# Mutating a nanobody against molybdenum cofactor cytidylyltransferase

Our target was molybdenum cofactor cytidylyltransferase from Thiohalophilus.

Target sequence: MSPVTGILLAAGQSRRFGRNKLLQPLSNQVPMVAQAARKLKAVLPESVAVVGPDDPRTAELLEAEGLQVVINPQPETGMGCSLACAVRASHDAPGWLITLGDMPWIDKQTTRAIATALQLPRDIIAPLYGDRRGHPVGFGSAYVRDLLALDGDHGARPILNANPQHLTLVSVNDPGVLRDVDYPEDMSSSEF

Starting nanobody, numbered sequentially rather than by an antibody scheme: QVQLQESGGGLVMTGGSLRLSCAVSGRTFDRLLMAWFRQAPGKEREFVSGMLISNGKPYSADSVKDRFTISRDKTKNTVYLQMNSLKPEDTAVYYCAALRLLGVDHTPAESLYYYWGQGTQVTVSS

Here is the predicted structure of the unmutated complex.
């Protein structure tokens, strides 16, 4: 059984930091996006990252982490278009596991559990922490056309909403599946 | 698709027993968390008992854990609720519910259950 393709979305806006937040170092001095990439790559060695056209630093960093970088030439068109770019580059994959560059705290064991649960072409797999669904989210190959047709700011949520009967939840004890970094103060907490 | 069909409800005297059944259609029985909920007149629906089908691990509300037993038959794709020592306060509509779930470290909230049966009435008389 061929492994699924990891997708790391890294083309988003970072103006809330005043600079590219994905390049900001975490408390361990690793750039945010590099930490997210390492955790994904540790489980899915054939992974694709999506970067914006004017961000060569992020592209170089993600290539150094071993990810295939693709460019979304119009990142303002939203996360859906970024996902479509990644799927276009990996069209023949048996499935995709989607994560975000601003979510560096997802445990690799969570990512492995989602990837392992993704068995059938019509599977959709997501982690559950408490009563909340998080990331990463896996899609089987039956969704290739739906993923290629995505646009807008909601990522793959339209596909999830249209296919609840195919969603399988994986209960995890990993709060990192819900934790993104939105503001500089999120990075300075000693509690991380 | 998952479809759920309950049976086995009815009228029973205090102290008696009933067994509810929930037949599950579809090929994904082994990926389900199955649960029984109940709703008494004028009350909110509440969790009764559940089971992760893959490993047979049961979970029960404290109010029923010594009297009700959930079980499964994988060859018939069916979940059962054996209700013993019934009391008038057990009178309710009992619903079978399911969600596709792997790994369980707590009882999921009712809102996460996607599949629901139509319900079966249990009436416990004095």
């Amino acid at each position: 059984m061929s492994p699924v393709t990891g997708i790391l979305l890294a083309a988003g806006q970072s103006r809330r930091f005043g600079r590219n937040k994905l390049l900001q170092p975490l408390s361990n001095q690793v750039p945010m996006v590099a930490q997210a990439a390492r955790k994904l790559k540790a489980v899915l060695p054939e992974s694709v990252a999506v970067v914006g056209p004017d961000d060569p630093r992020t592209a170089e960093l993600l290539e150094a982490e071993g990810l295939q970088v693709v460019i979304n030439p119009q990142p303002e068109t939203g996360m859906g278009c970024s996902l479509a770019c990644a799927v276009r580059a990996s069209h023949d994959a048996p499935g995709w596991l989607i994560t975000l560059g601003d979510m560096p705290w997802i445990d690799k064991q969570t990512t492995r559990a989602i990837a392992t649960a993704l068995q059938l072409p019509r599977d959709i797999i997501a982690p559950l922490y408490g009563d909340r669904r998080g990331h990463p989210v896996g899609f089987g190959s039956a969704y290739v056309r739906d993923l290629l047709a995505l646009d807008g700011d909601h990522g793959a949520r339209p596909i999830l909403n249209a296919n609840p009967q195919h969603l399988t939840l994986v209960s995890v004890n990993d709060p990192g599946v819900l934790r993104d970094v939105d503001y500089p103060e999120d990075m300075s907490s000693s509690e991380f | 698709q998952v479809q759920l069909q309950e049976s086995g409800g009815g009228l029973v005297m205090t102290g008696g027993s009933l067994r509810l059944s929930c037949a599950v259609s579809g090929r994904t029985f082994d990926r389900l968390l199955m649960a029984w909920f109940r709703q008494a007149p004028g009350k909110e629906r509440e969790f009764v008992s559940g089971m992760l089908i893959s490993n047979g691990k049961p979970y029960s509300a404290d109010s029923v854990k010594d009297r009700f037993t959930i079980s499964r038959d994988k060859t018939k794709n069916t979940v059962y609720l054996q209700m013993n020592s019934l009391k008038p306060e057990d009178t309710a509509v009992y619903y079978c519910a399911a969600l596709r779930l792997l790994g369980v470290d707590h009882t999921p909230a009712e809102s996460l259950y996607y599949y629901w049966g139509q319900g079966t009435q249990v009436t416990v008389s004095s």

Every structure and binding effect described here was predicted, and none was measured.

## 1. H106G and Y114N

We begin in the nanobody's CDR3 loop with H106G and Y114N, which left computed binding about level. H106 had hydrogen-bonded to the backbone of target G130, and Y114 had rested against target P164 and Q165. Neither replacement kept a steady contact, so those interactions seemed dispensable. The starting design remained the incumbent.

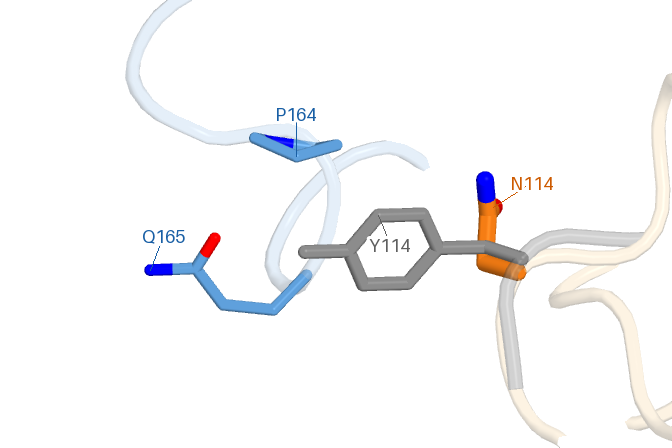
Y114N beside target P164 and Q165, with the old side chain gray, the new one orange and target residues blue. Only one of the repeated predictions is pictured each time, with dashes for its possible hydrogen bonds; the text follows the consensus of the predictions, so the two can differ.

## 2. L99I, R100T, D105F and P108N

Together, the CDR3 mutations L99I, R100T, D105F and P108N were computed to be roughly neutral. I99 settled against target L169, and F105 traded a hydrogen bond to target S171 for packing against L128 and G130. The short T100 lost arginine's reach to the target's Q165 backbone but kept its own backbone bond with L169, while N108 made no lasting contact. Gains and losses may have cancelled, and the incumbent stayed.

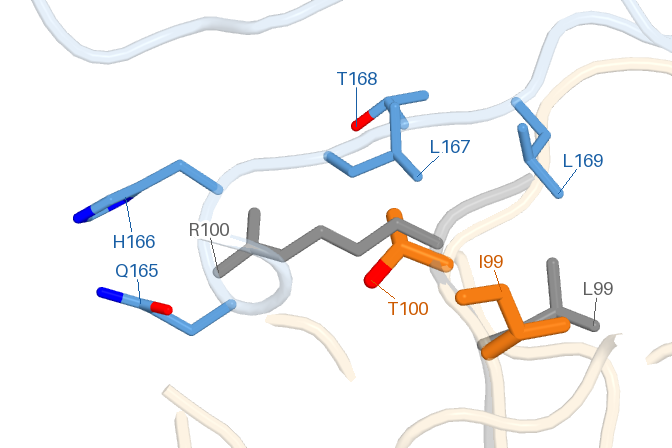
R100T and L99I, with target residues Q165 through L169.

## 3. L101E and Y115I

With L101E and Y115I, both in CDR3, computed binding went down sharply. In the incumbent, L101 lay against target L169, and Y115 leaned on target Q165 while hydrogen-bonding to its backbone. The mutant could not be placed on the target with confidence and was dropped. A charge beside a leucine could be costly, as could losing the tyrosine, but we cannot separate the two.

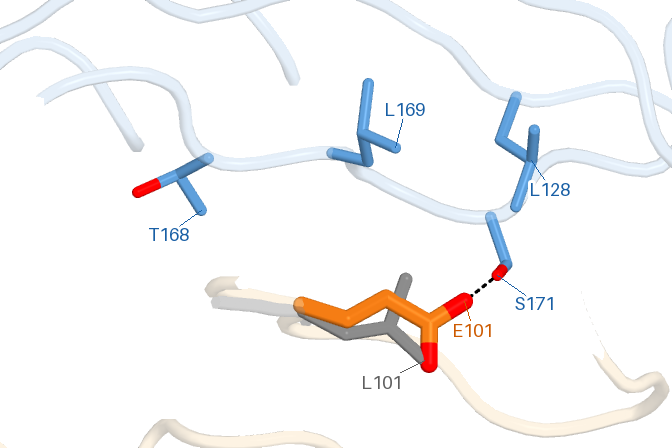
L101E, with target L128, T168, L169 and S171.

## 4. G103L and Y114N

Pairing G103L with Y114N gave a far poorer predicted binder, so the incumbent held. G103 had only grazed target S171, Y114 had touched target P164 and Q165, and the mutant had no reliable binding geometry. Remember that Y114N was tolerated in mutant 1. Suspicion therefore fell on replacing the CDR3 glycine, which can adopt backbone shapes that leucine cannot.

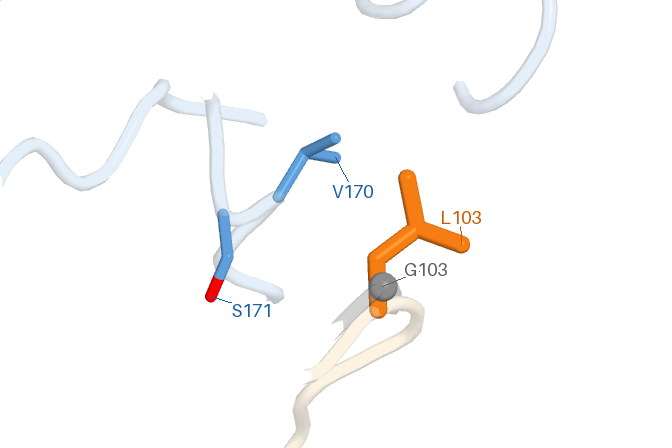
G103L near target V170 and S171.

## 5. V104D and Y114F

The mutant carrying V104D and Y114F outperformed the incumbent in silico and replaced it. V104 had hardly met target S171, whereas D104 hydrogen-bonded to it through the nanobody backbone, and nanobody L102 gained a similar bond. F114 kept tyrosine's contacts with target P164 and Q165. Meanwhile R31, in CDR1, lost its bond to the target's A117 backbone and its salt bridge with D123. Perhaps a better-seated CDR3 outweighed that loss.

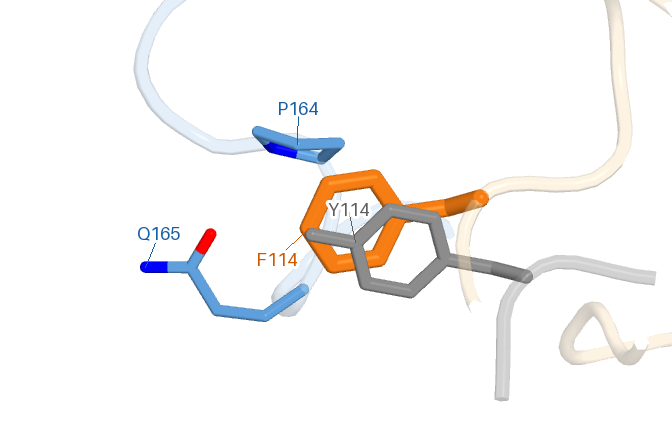
Y114F against target P164 and Q165.

## 6. T28L and R100K

Next came T28L in CDR1 and R100K in CDR3, and computed binding went up. Position 28 had no steady target contact before or after. In the incumbent, R100 hydrogen-bonded to target T168; lysine instead bonded to the Q165 backbone and lay along H166 and T168. Its amine plausibly suited an exposed backbone carbonyl at that helical turn, though T28L may have helped indirectly. This became the incumbent.

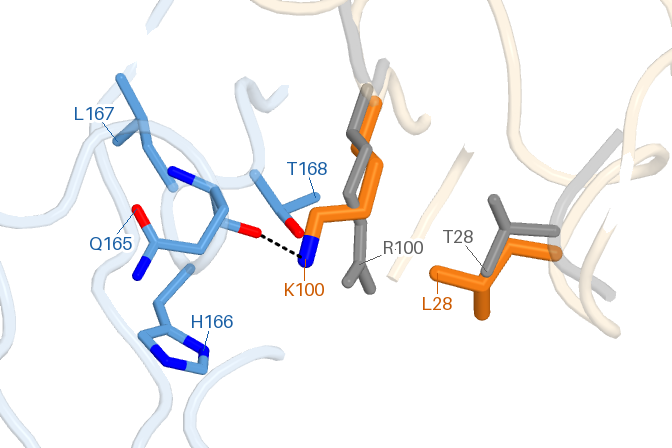
R100K and T28L, with target Q165, H166, L167 and T168.

## 7. L102I and D105S

L102I with D105S was computed to be favorable, and both were carried forward. Like leucine, I102 covered target T168 and V170 and paired its backbone with L169 and S171. Position 105 stayed clear of the target either way. The contacts did not explain the gain, although isoleucine's preference for extended backbones could suit a segment running alongside a target strand.

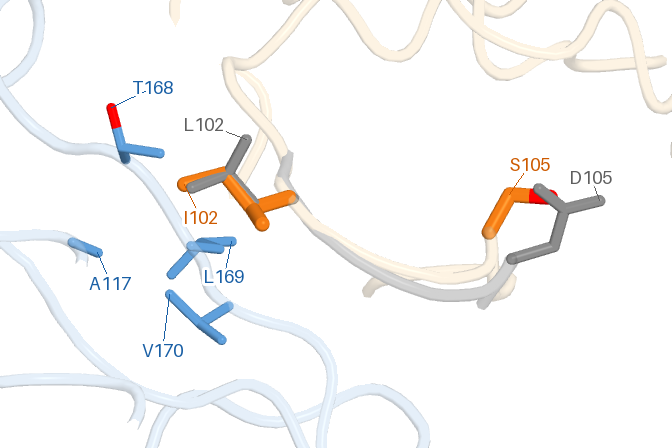
L102I and D105S, with target A117, T168, L169 and V170.

## 8. L99M, I102N, A109N and F114W

Combining L99M, I102N, A109N and F114W produced a mutant that underperformed in silico. M99 loosened the contact with target L169, and N102 kept the backbone pairing but no longer touched target T168. N109 hydrogen-bonded to the target's D131 backbone without alanine's packing there, while W114 made the same contacts as phenylalanine. Thinner nonpolar coverage of the strand was one plausible cause. We kept the incumbent.

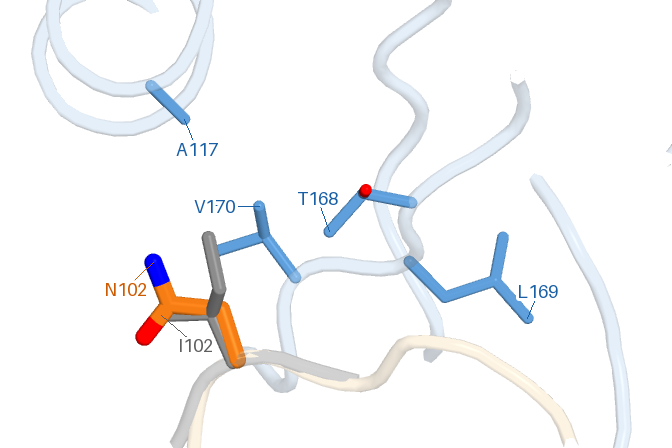
I102N, with target A117, T168, L169 and V170.

## 9. K100H and F114H

Two histidines, K100H and F114H, made a poorer predicted binder that was set aside. H100 retained the contacts with target T168 and L169 but lost lysine's bond to the Q165 backbone. H114 touched target P164 and L167 instead of P164 and Q165. Farther along the loop, nanobody D104 and A109 lost backbone bonds to target S171 and D131, so the cost may have been spread out.

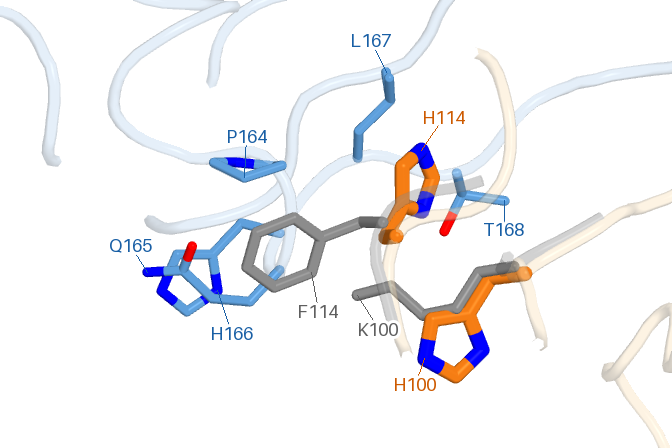
K100H and F114H, with target residues P164 through T168.

## 10. F114V

On its own, F114V outperformed the incumbent in silico and took its place. Phenylalanine had touched target P164 and Q165, while valine touched only P164. Here we can credit one mutation, and notice that it shortened the contact list. The contacts offered no clear reason, but a compact nonpolar side chain apparently served better than phenyl beside the proline.

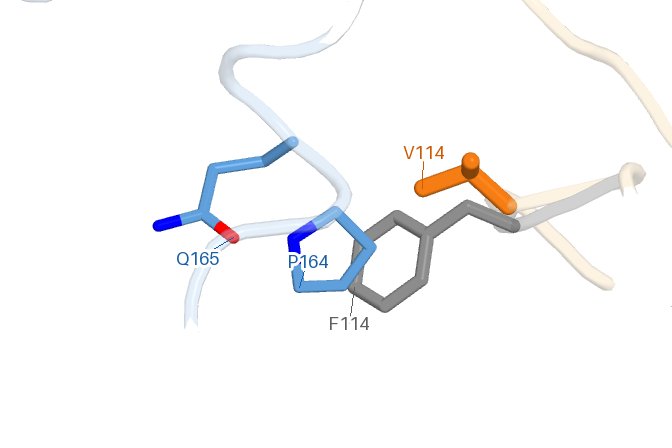
F114V beside target P164 and Q165.

## 11. L101S and I102F

Computed binding went down with L101S and I102F, leaving the incumbent in place. S101 exchanged leucine's packing against target L169 for a hydrogen bond to that residue's backbone. F102 kept isoleucine's contacts and also reached target A117, while nanobody D104 lost its bond to target S171. The new interactions may not have repaid the lost nonpolar contact, or the ring may have been too bulky.

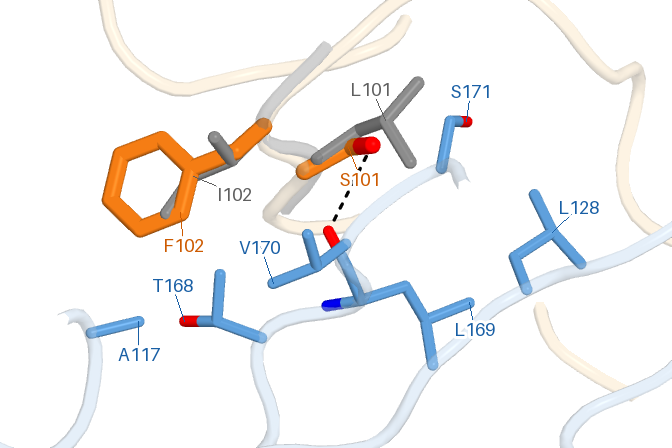
I102F and L101S, with target A117, L128 and T168 through S171.

## 12. L101N and P108K

The pair L101N and P108K was computed to be unfavorable and was not kept. N101 left target L169 to hydrogen-bond with S171. K108 gave up proline's contact with target L128 and bonded to D131 through its backbone, forming no salt bridge. Nanobody D104 and A109 also lost backbone bonds. Every polar replacement at 101 had now accompanied a decline, hinting at a nonpolar preference, though none was tested alone.

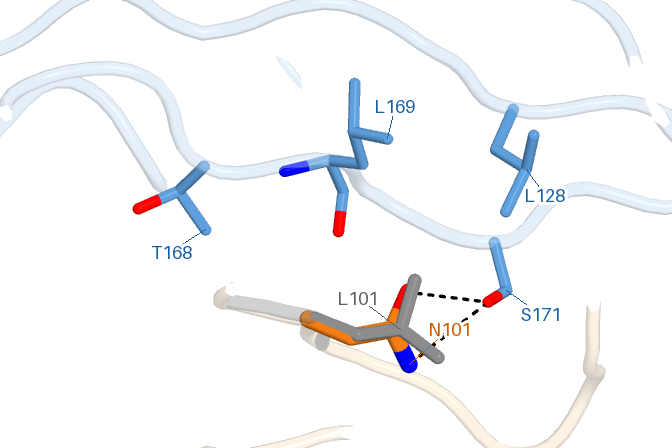
L101N, with target L128, T168, L169 and S171.

## 13. K100Q and G103T

K100Q together with G103T underperformed badly in silico, and the incumbent stood. Q100 preserved lysine's contacts, though not its charge, and T103 added a hydrogen bond to the target's S171 backbone. But look at the neighbors: nanobody I102 and D104 lost backbone bonds to S171, and L99 came away from target L169. Threonine in place of glycine may have bent the loop off the strand.

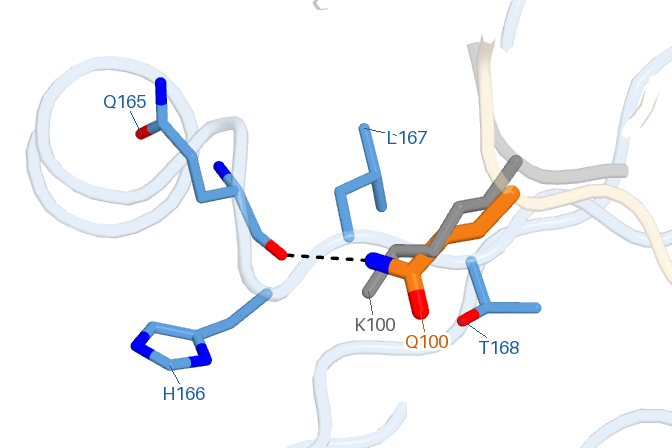
K100Q, with target Q165, H166, L167 and T168.

## 14. L52V, N55S, L101I and P108S

L52V and N55S in CDR2, with L101I and P108S in CDR3, gave a better predicted binder and a new incumbent. Neither CDR2 position held the target before or after. I101 stayed nonpolar but only brushed target L169 and its surroundings. S108 swapped proline's contact with target L128 for a backbone bond to D131, while nanobody I102 and S105 gained bonds to target S171. A2-residue shift in loop chemistry at 101 and 108 may have helped CDR3 settle, but no mutation was isolated.

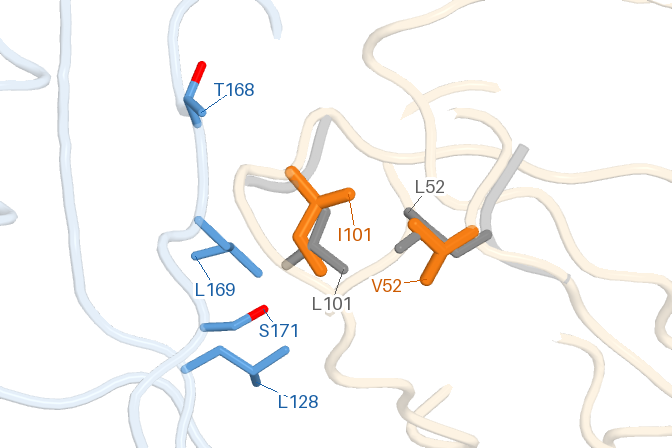
L101I and L52V, with target L128, T168, L169 and S171.

## 15. G103L

With G103L alone, computed binding fell steeply, and the mutation was discarded. Glycine had made only glancing contact with target S171, yet leucine left the model without a dependable bound arrangement. This supported our suspicion from mutant 4. The position probably needed glycine's flexibility or its lack of bulk.

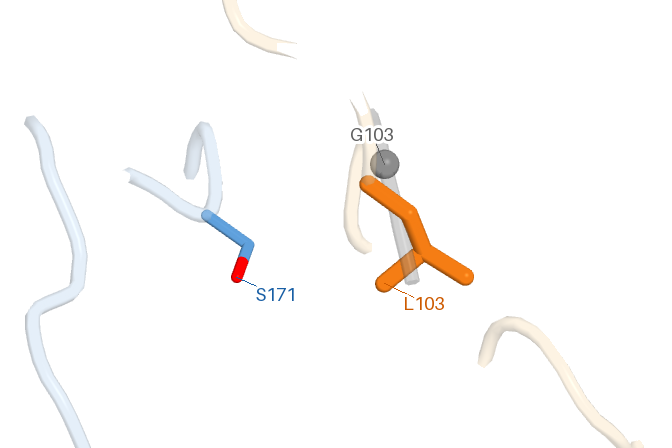
G103L beside target S171.

## 16. L112A and Y115R

The CDR3 mutations L112A and Y115R were computed to be strongly unfavorable, so the incumbent remained. L112 had lightly touched target L128 and D131 through R133, and alanine made no steady contact. R115 lost tyrosine's packing and hydrogen bond at target Q165. Both mutants that replaced Y115 fared very poorly, which suggested an anchor, although each carried another mutation and L112 may have supported the loop.

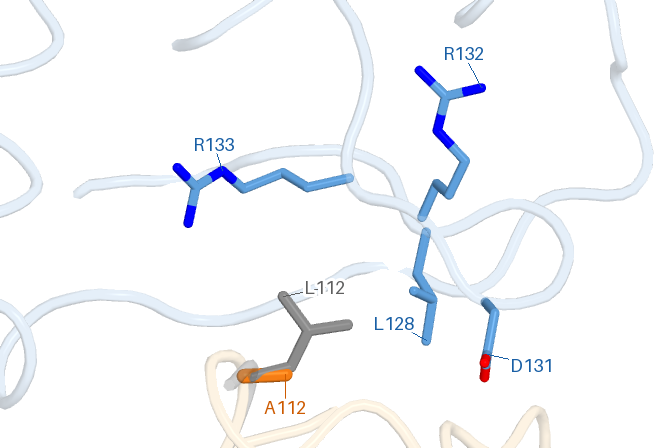
L112A, with target L128, D131, R132 and R133.

## What the target wants

The best design was mutant 14, a far better predicted binder than the start, with a confidently modelled interface. It had accumulated T28L, L52V, N55S, R100K, L101I, L102I, V104D, D105S, P108S and Y114V.

Final sequence: QVQLQESGGGLVMTGGSLRLSCAVSGRLFDRLLMAWFRQAPGKEREFVSGMVISSGKPYSADSVKDRFTISRDKTKNTVYLQMNSLKPEDTAVYYCAALKIIGDSHTSAESLYVYWGQGTQVTVSS

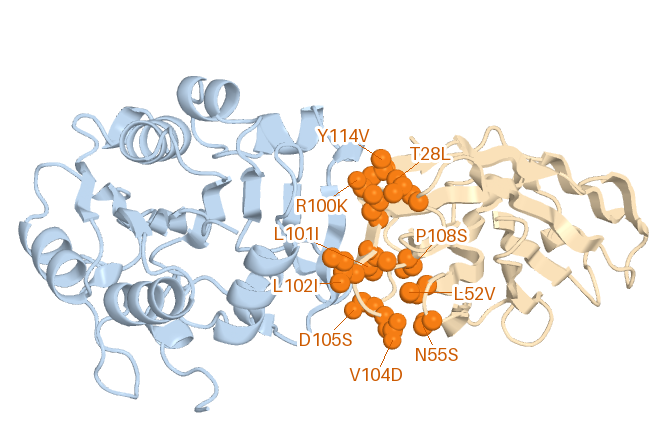
The final complex, with the target pale blue, the nanobody pale orange and side chains that differ from the start as orange spheres.

The predictions favored a CDR3 lying along the target strand, with the backbones of nanobody positions 100 and 102 paired to target L169 and S171. They favored aliphatic side chains at 99, 101 and 102, near target T168 through V170, and lysine at 100 reaching the target's Q165 backbone. Beyond G103, the polar D104 and S105 bonded to target S171, while T107, S108 and A109 met target D131. At the other end, the preferred arrangement was a compact valine at 114 against target P164 and tyrosine at 115 against Q165.

The clearest thing to avoid was replacing G103. With less certainty, the predictions also argued against polar residues at 101, asparagine or phenylalanine at 102, and giving up L112 or Y115. Above all, they favored preserving the loop's backbone fit to the strand over simply adding side-chain contacts.